Scientist: A tyrosine sits among prolines in a loop of our target, a bacterial protein listed as Regulator. The target reads: MITYDYHCDANGETVTVSHSIKETLTTWGELCSLAKHRMGETPPYAPVRRLISYEEPKPDESTLSMFSKNKSHGDGCGCC

The starting binder, an antibody Fv numbered sequentially along each chain, reads: VH: EVQLVESGGGLVQPGGSLRLSCAASGYTSDILNLHWVRQAPGKGLEWIGGIFAQLDYTIFSPKFKGRFTISADTSKNTAYLQMNSLRAEDTAVYYCARDYNFRYIDYWGQGTLVTVSS VL: DIQMTQSPSSLSASVGDRVTITCRASSSIYSDQLHWYQQKPGKAPKLLIYSASNLASGVPSRFSGSRSGTDFTLTISSLQPEDFATYYCQQQQDYPTFGQGTKVEIK

Predicted starting complex, target first:
């Protein structure tokens, strides 16, 4: 189970949901059904698109520390 | 083998009411997504509305909103079409049809005939 | 509201003919959510093509669907006697609506 963000252009909403990597949601109805999100006035067949993971640089020190460890990690830890 | 069985059709007088049932069976999903579609004699298909029972959500053609209501009993895998203030032009075969996962209609029942006549 | 104009309203053809039926949307449909159904006299409709071009299970390969802009096309590459039917398109951008149908008759 992986967490994904989906966007519906018809209503401007972004909804977070978890599903297997094998699945791709295509409609507002599918998304609302899985996420247990209210439908509102948006047609059930309105398309949704999965957002590409977007990470802004965090002001948080631990995020910078993880990036430094990744650099020092190099290929050192290997798989994980 | 998905099966949809409509029932409750018959002869009714103008101004009357009738409730149709659509019993669904033969599939493994607990999801009940059904549409009602009608066809007057010699005419084309006309979508009435649909229900997505797990979301407690209904949609209607603007033409039918207010006179017709759709409900479901998920414990019976059954949807209902309540028709009120019936007119002669409501004479048609009424189909229920399954919506496959909010994507398209894939299975149809055999239909039930409603005749509105004095 | 998206209007679907289905053409022709009827046609007569011989066994073996290539038959083309068109549904035109009044404006752009933002997805391939147009489906084709076959209905034989006295029977319920049957799904042929879903999402513009995908063949439904058990449907013979002589049936195909395609899209060009606002035009959606159903093609029967070699008409068979069992293809006597009325064919409907259905879009569902806001909610399902059917085209008016095309009756295919054998000469």
């Amino acid at each position: 189970m992986i967490t994904y963000d989906y966007h519906c252009d018809a209503n401007g909403e972004t909804v977070t949901v978890s599903h297997s990597i094998k699945e791709t949601l295509t409609t507002w109805g599918e998304l609302c059904s899985l996420a247990k999100h209210r439908m509102g006035e948006t047609p059930p067949y309105a398309p949704v698109r999965r957002l590409i993971s977007y990470e802004e640089p965090k002001p948080d020190e631990s995020t910078l520390s993880m990036f430094s460890k990744n650099k020092s990690h190099g290929d050192g830890c290997g798989c994980c | 083998e998905v099966q949809l069985v409509e029932s409750g059709g018959g002869l009714v007088q103008p101004g009357g009411s009738l409730r149709l049932s659509c019993a669904a069976s033969g599939y493994t999903s607990d999801i009940l997504n059904l549409h009602w579609v009608r066809q007057a004699p010699g005419k084309g298909l006309e979508w009435i509305g649909g229900i997505f029972a797990q979301l407690d959500y209904t949609i209607f053609s603007p033409k039918f909103k207010g006179r017709f209501t759709i409900s479901a009993d998920t414990s019976k895998n059954t949807a209902y079409l309540q028709m009120n203030s019936l007119r002669a032009e409501d004479t048609a075969v009424y189909y229920c049809a399954r919506d496959y996962n909010f994507r398209y209609i894939d299975y149809w029942g055999q239909g039930t005939l409603v005749t509105v006549s004095s | 509201d998206i209007q679907m104009t289905q053409s022709p309203s009827s046609l007569s053809a011989s066994v073996g003919d290539r038959v083309t039926i068109t549904c035109r949307a009044s404006s752009s449909i933002y997805s391939d959510q147009l489906h084709w159904y076959q209905q034989k006299p006295g029977k319920a409709p049957k799904l042929l093509i879903y999402s513009a071009s995908n063949l439904a299970s058990g449907v013979p390969s002589r049936f195909s669907g395609s899209r060009s802009g606002t035009d959606f096309t159903l093609t029967i590459s070699s008409l068979q006697p069992e293809d006597f039917a009325t064919y409907y398109c259905q879009q569902q951008q806001d909610y399902p609506t059917f085209g008016q149908g095309t009756k295919v008759e054998i000469k």

Colleague: That is target Tyr45, which the starting model hydrogen-bonds to heavy-chain His35 and Asp99. Nearby, a target helix carries Glu30. Every structure and binding effect here is computed, not measured.

Scientist: Would heavy-chain Asn101 to His be a gain or a loss for binding?

Colleague: Neither, by prediction, so the starting design remains the incumbent, our best so far. Asn101 hydrogen-bonds to target Glu30, while His only grazes Glu30 and Thr27. That bond seems dispensable.

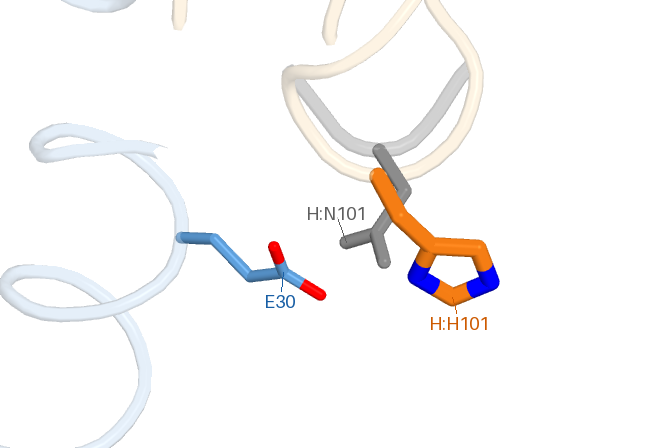
Heavy-chain Asn101 to His beside target Glu30, with the old side chain gray, the new one orange and the target blue. Only one of the repeated predictions is pictured each time, with dashes for its possible hydrogen bonds; a bond that most other predictions lack is treated as absent in the text.

Scientist: Does binding get worse or better with heavy-chain Tyr57 to Trp and Arg103 to Ser, plus light-chain Tyr30 to Ala and Asp94 to Arg?

Colleague: Worse, the model suggests. Trp57 and Arg94 both pack against target Pro43, but Ala30 lets go of target Pro47, and the pose shifts. Ser103 loses arginine's salt bridge to target Glu30 and hydrogen bond to the Thr24 backbone. Those losses may outweigh the new packing.

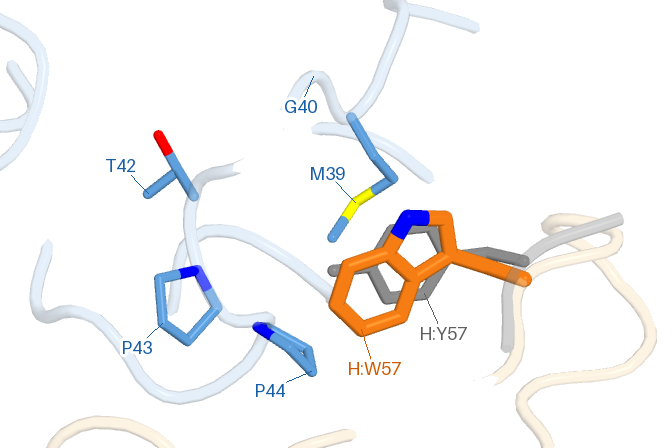
Heavy-chain Tyr57 to Trp near target Met39, Pro43 and Pro44.

Scientist: Sort heavy-chain Leu55 to Tyr, with light-chain Tyr30 to Leu, Gln92 to Glu and Asp94 to Gly: stronger binder, weaker binder, or no change?

Colleague: A much weaker predicted binder. Leu55 lies against target Cys32, Ser33 and Met39; Tyr keeps only Met39, perhaps being too bulky beside the helix. Leu30 and Glu92 retain their packing, but hydrogen bonds to the target backbone at Thr24 and Tyr45 disappear. No single edit can take the blame.

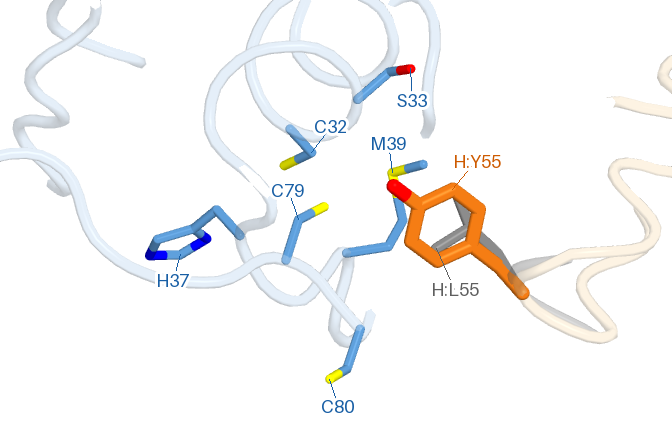
Heavy-chain Leu55 to Tyr near target Cys32, Ser33 and Met39, with the old binder laid onto the new pose.

Scientist: Is binding gained or reduced with heavy-chain Leu55 to Val and Tyr57 to Ser, plus light-chain Tyr30 to Leu and Pro96 to Thr?

Colleague: Neither; predicted binding is about unchanged, and the incumbent stays. Val55 keeps all of leucine's contacts, and Leu30 still meets target Pro47, so aliphatic side chains seem adequate there. Ser57 gives up target Pro44 and Thr96 only brushes Tyr45, though new packing elsewhere may compensate.

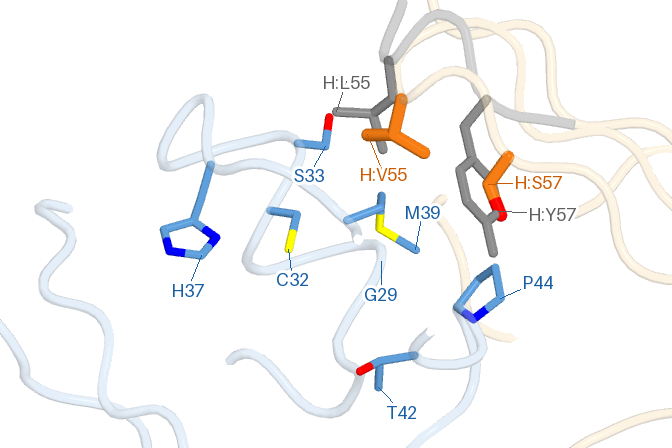
Heavy-chain Leu55 to Val and Tyr57 to Ser near target Cys32, Ser33, Met39 and Pro44.

Scientist: Take heavy-chain Tyr57 to Phe and Asp99 to Ser, with light-chain Gln92 to Leu and Pro96 to Tyr. Is the effect on affinity positive, negative, or null?

Colleague: Strongly negative, as computed. The model cannot place this candidate reliably, so its contacts are unknown. In the incumbent, Asp99, Gln92 and Pro96 all touch target Tyr45, and changing them together plausibly spoils its pocket.

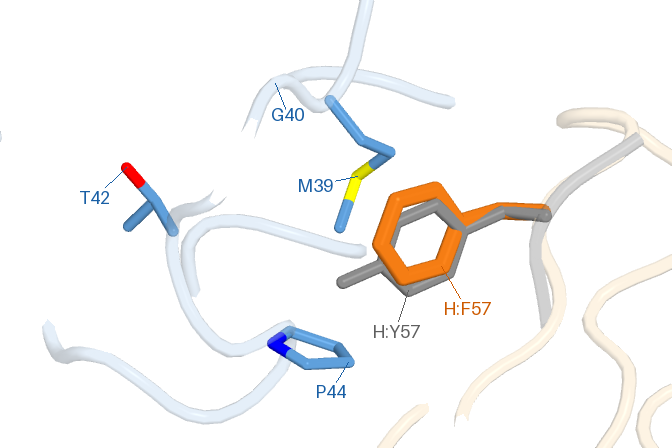
Heavy-chain Tyr57 to Phe near target Met39 and Pro44, with the candidate laid onto the earlier design's pose.

Scientist: Would heavy-chain Asn101 to Arg be a gain or a loss?

Colleague: A predicted gain, and this becomes the incumbent. One hydrogen bond to target Glu30 gives way to salt bridges with both Glu23 and Glu30, although some packing slips elsewhere. Arginine's reach and positive charge seem to suit this acidic pair in a way the shorter, mostly neutral Asn and His cannot.

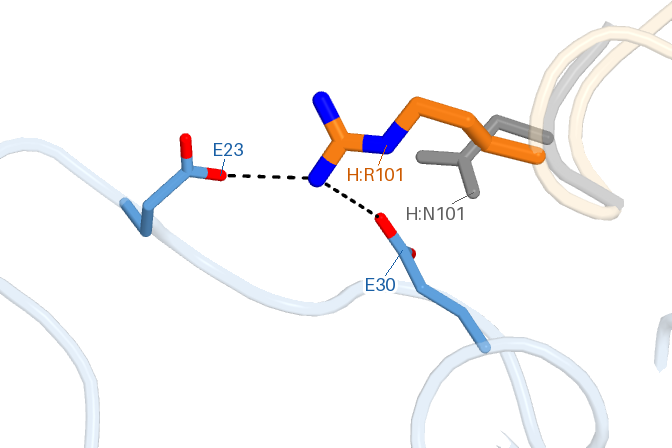
Heavy-chain Asn101 to Arg with target Glu23 and Glu30.

Scientist: Is binding worse or better with heavy-chain Ile31 to Lys and Asn33 to Leu, plus light-chain Gln33 to His and Gln92 to Asn?

Colleague: Better, most likely, and all four edits pass into the new incumbent. Light-chain His33 keeps glutamine's hydrogen bond to the target Tyr45 backbone, and its ring adds packing against Tyr45 and Pro47. Asn92 still rests on Tyr45, Lys31 skims target Ser33 and Leu34, and heavy-chain Leu33 makes no lasting contact. The histidine is an appealing explanation, but the credit belongs to the group.

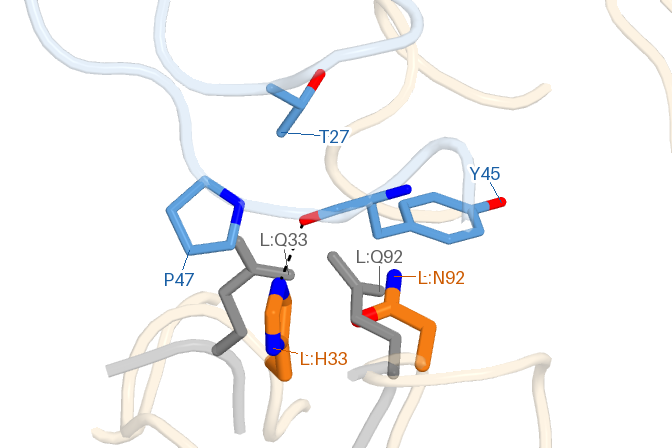
Light-chain Gln33 to His and Gln92 to Asn around target Tyr45 and Pro47.

Scientist: Stronger, weaker, or no change for heavy-chain Phe52 to His, Tyr57 to Lys and Phe102 to Trp, with light-chain Tyr30 to Phe?

Colleague: Far weaker, by prediction. His52 loses target Ser33, and Trp102 keeps its backbone hydrogen bond to target Thr27 but leaves Met39. Lys57 adds a bond to the target Gly40 backbone and Phe30 reaches target His73, yet the pose moves and heavy-chain Leu55 loses target Cys32 and Lys36. The new contacts apparently cannot repay the looser fit along the helix.

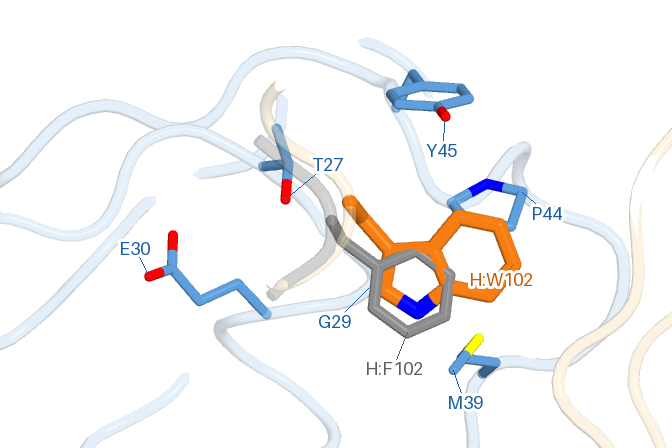
Heavy-chain Phe102 to Trp among target Thr27, Gly29, Met39, Pro44 and Tyr45, with the old binder laid onto the new pose.

Scientist: Is binding gained or reduced with light-chain Asp94 to Asn?

Colleague: Neither in the model, so Asp stays. Both side chains merely skirt target Pro43, Pro44 and Tyr45. That stretch is uncharged, which may be why removing the charge matters little.

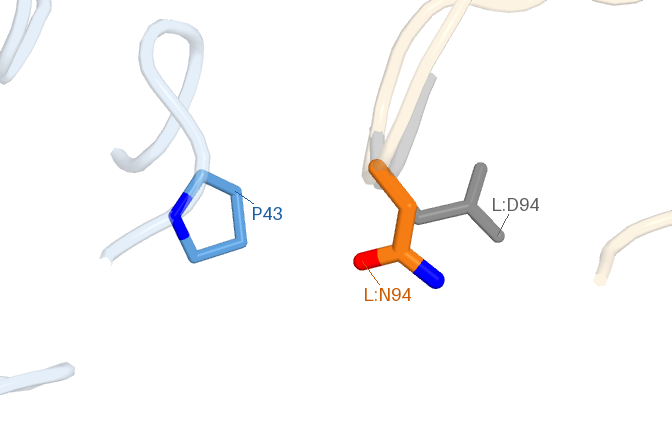
Light-chain Asp94 to Asn beside target Pro43.

Scientist: Is the effect of light-chain Pro96 to Tyr positive, negative, or null?

Colleague: Sharply negative for predicted affinity. Pro96 touches target Tyr45 only lightly in the incumbent, and Tyr makes no stable target contact. So small a lost contact doesn't explain the drop. Since Thr was tolerated in an earlier combination, I suspect the bulky ring disturbs the pocket or loop.

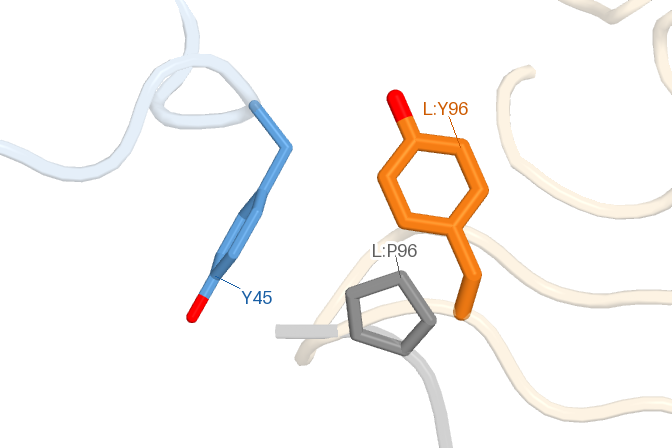
Light-chain Pro96 to Tyr beside target Tyr45.

Scientist: Would heavy-chain Lys31 to Ile and Arg101 to Asn, with light-chain Asn92 to Gln and Gln93 to Tyr, be a gain or a loss?

Colleague: A large predicted loss. Asn101 still touches target Glu30 but forms neither salt bridge, and Ile31 falls away from the helix. Gln92 keeps its packing on target Tyr45, while Tyr93 stays peripheral. The missing charge probably contributes, given what Arg101 achieves alone, but heavy-chain Leu55 also loses target Lys36 and Met39.

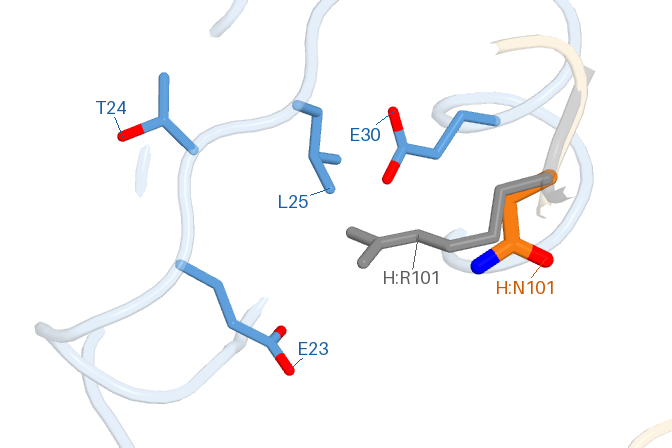
Heavy-chain Arg101 to Asn near target Glu23 and Glu30.

Scientist: Does heavy-chain Arg103 to Phe make binding worse or better?

Colleague: Worse, the prediction says. Arg103 forms a salt bridge with target Glu30 and hydrogen-bonds to Thr26 and the Thr24 backbone. Phe has neither the charge nor the donors for that, and only brushes target Tyr45.

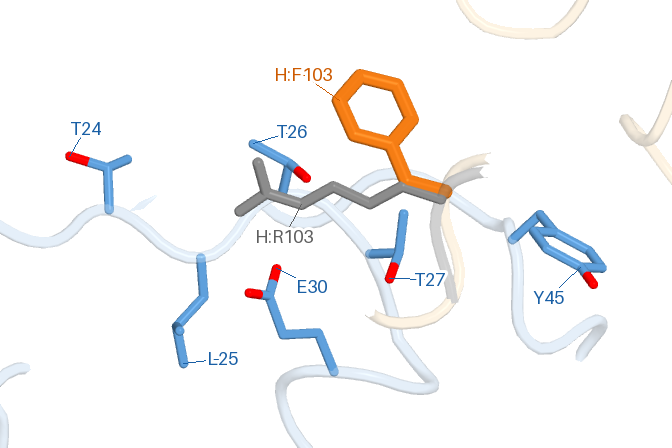
Heavy-chain Arg103 to Phe near target Thr24, Thr26, Glu30 and Tyr45.

Scientist: Where do heavy-chain Phe52 to Met and Asp99 to Glu, with light-chain His33 to Tyr and Asp94 to Asn, belong: stronger, weaker, or no change?

Colleague: Much weaker, as modelled. Met52 loses target Ser33, and Tyr33 loses target Pro47. Glu99 and Tyr33 preserve their hydrogen bonds to target Tyr45, but heavy-chain His35 does not, so larger neighbours may unsettle that pocket. Asn94 is neutral alone, which points toward the other edits.

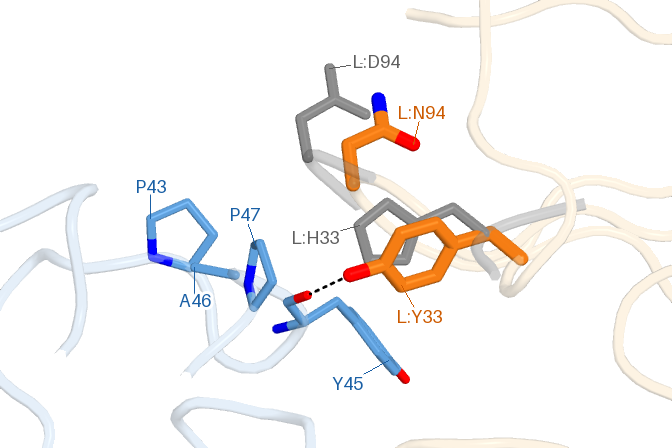
Light-chain His33 to Tyr and Asp94 to Asn near target Pro43, Tyr45 and Pro47.

Scientist: Is binding gained or reduced with heavy-chain Arg103 to Ala?

Colleague: Reduced, according to the model. Ala gives up the same bonds to target Thr24, Thr26 and Glu30, leaving a faint touch on Tyr45. With both small and large nonpolar replacements faring worse, arginine's polar tip seems to be what counts.

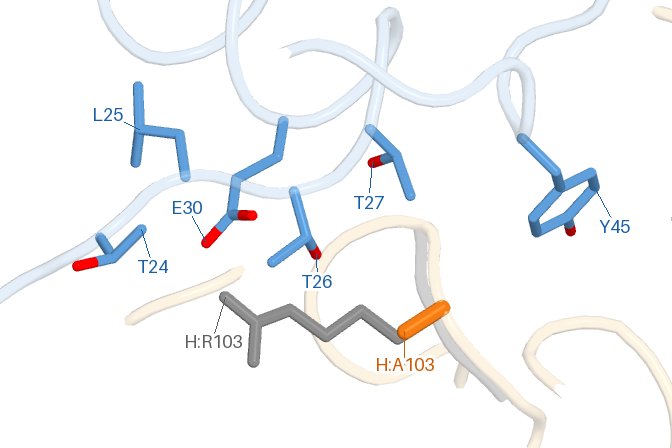
Heavy-chain Arg103 to Ala near target Thr24, Thr26, Glu30 and Tyr45.

Scientist: Positive, negative, or null for heavy-chain Tyr57 to Gly, Phe102 to Leu and Arg103 to His, with light-chain His33 to Arg?

Colleague: Very negative for computed affinity. Gly57 and Leu102 both surrender packing on target Met39 and Pro44, Leu102 also leaves Tyr45, and His103 reproduces none of arginine's bonds. Arg33 adds a hydrogen bond to the target Thr26 backbone, evidently too little to compensate.

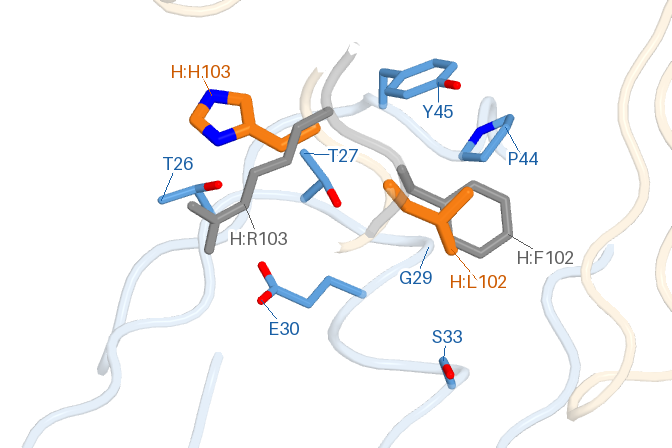
Heavy-chain Phe102 to Leu and Arg103 to His near target Thr26, Glu30, Pro44 and Tyr45.

Scientist: Which design comes out best overall?

Colleague: The incumbent carrying heavy-chain Ile31 to Lys, Asn33 to Leu and Asn101 to Arg, with light-chain Gln33 to His and Gln92 to Asn. It is predicted to bind far better than the start, with a confidently modelled interface. It reads: VH: EVQLVESGGGLVQPGGSLRLSCAASGYTSDKLLLHWVRQAPGKGLEWIGGIFAQLDYTIFSPKFKGRFTISADTSKNTAYLQMNSLRAEDTAVYYCARDYRFRYIDYWGQGTLVTVSS VL: DIQMTQSPSSLSASVGDRVTITCRASSSIYSDHLHWYQQKPGKAPKLLIYSASNLASGVPSRFSGSRSGTDFTLTISSLQPEDFATYYCQQNQDYPTFGQGTKVEIK

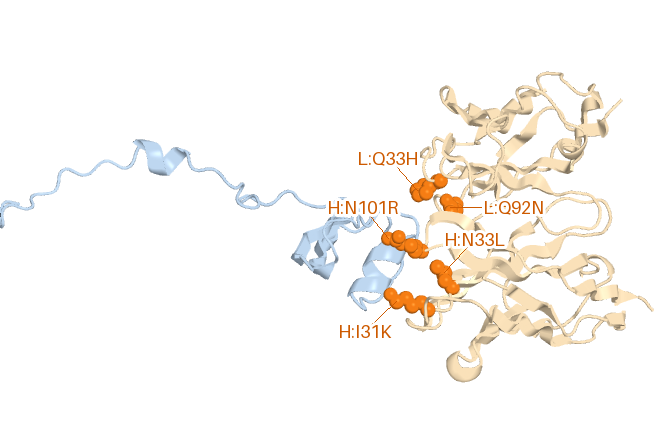
The final complex, with the target pale blue, the binder pale orange and side chains that differ from the start as orange spheres.

Scientist: So what does this target want from a binder?

Colleague: The predictions favor arginines at heavy-chain 101 and 103, the first bridging target Glu23 and Glu30, the second holding Glu30, Thr24 and Thr26. They also favor a close-fitting pocket for target Tyr45, with hydrogen bonds from heavy-chain His35 and Asp99 and light-chain His33, and packing from heavy-chain Phe102 and light-chain Asn92.

Around that, with evidence only from combined edits, they favor phenylalanine at heavy-chain 52 and 102, a modest aliphatic side chain at heavy-chain 55 near target Cys32 and Met39, and a hydrophobic one at light-chain 30 against target Pro47. Light-chain 94 accepts Asp or Asn. The clearest things to avoid are removing either arginine and putting a bulky tyrosine at light-chain 96.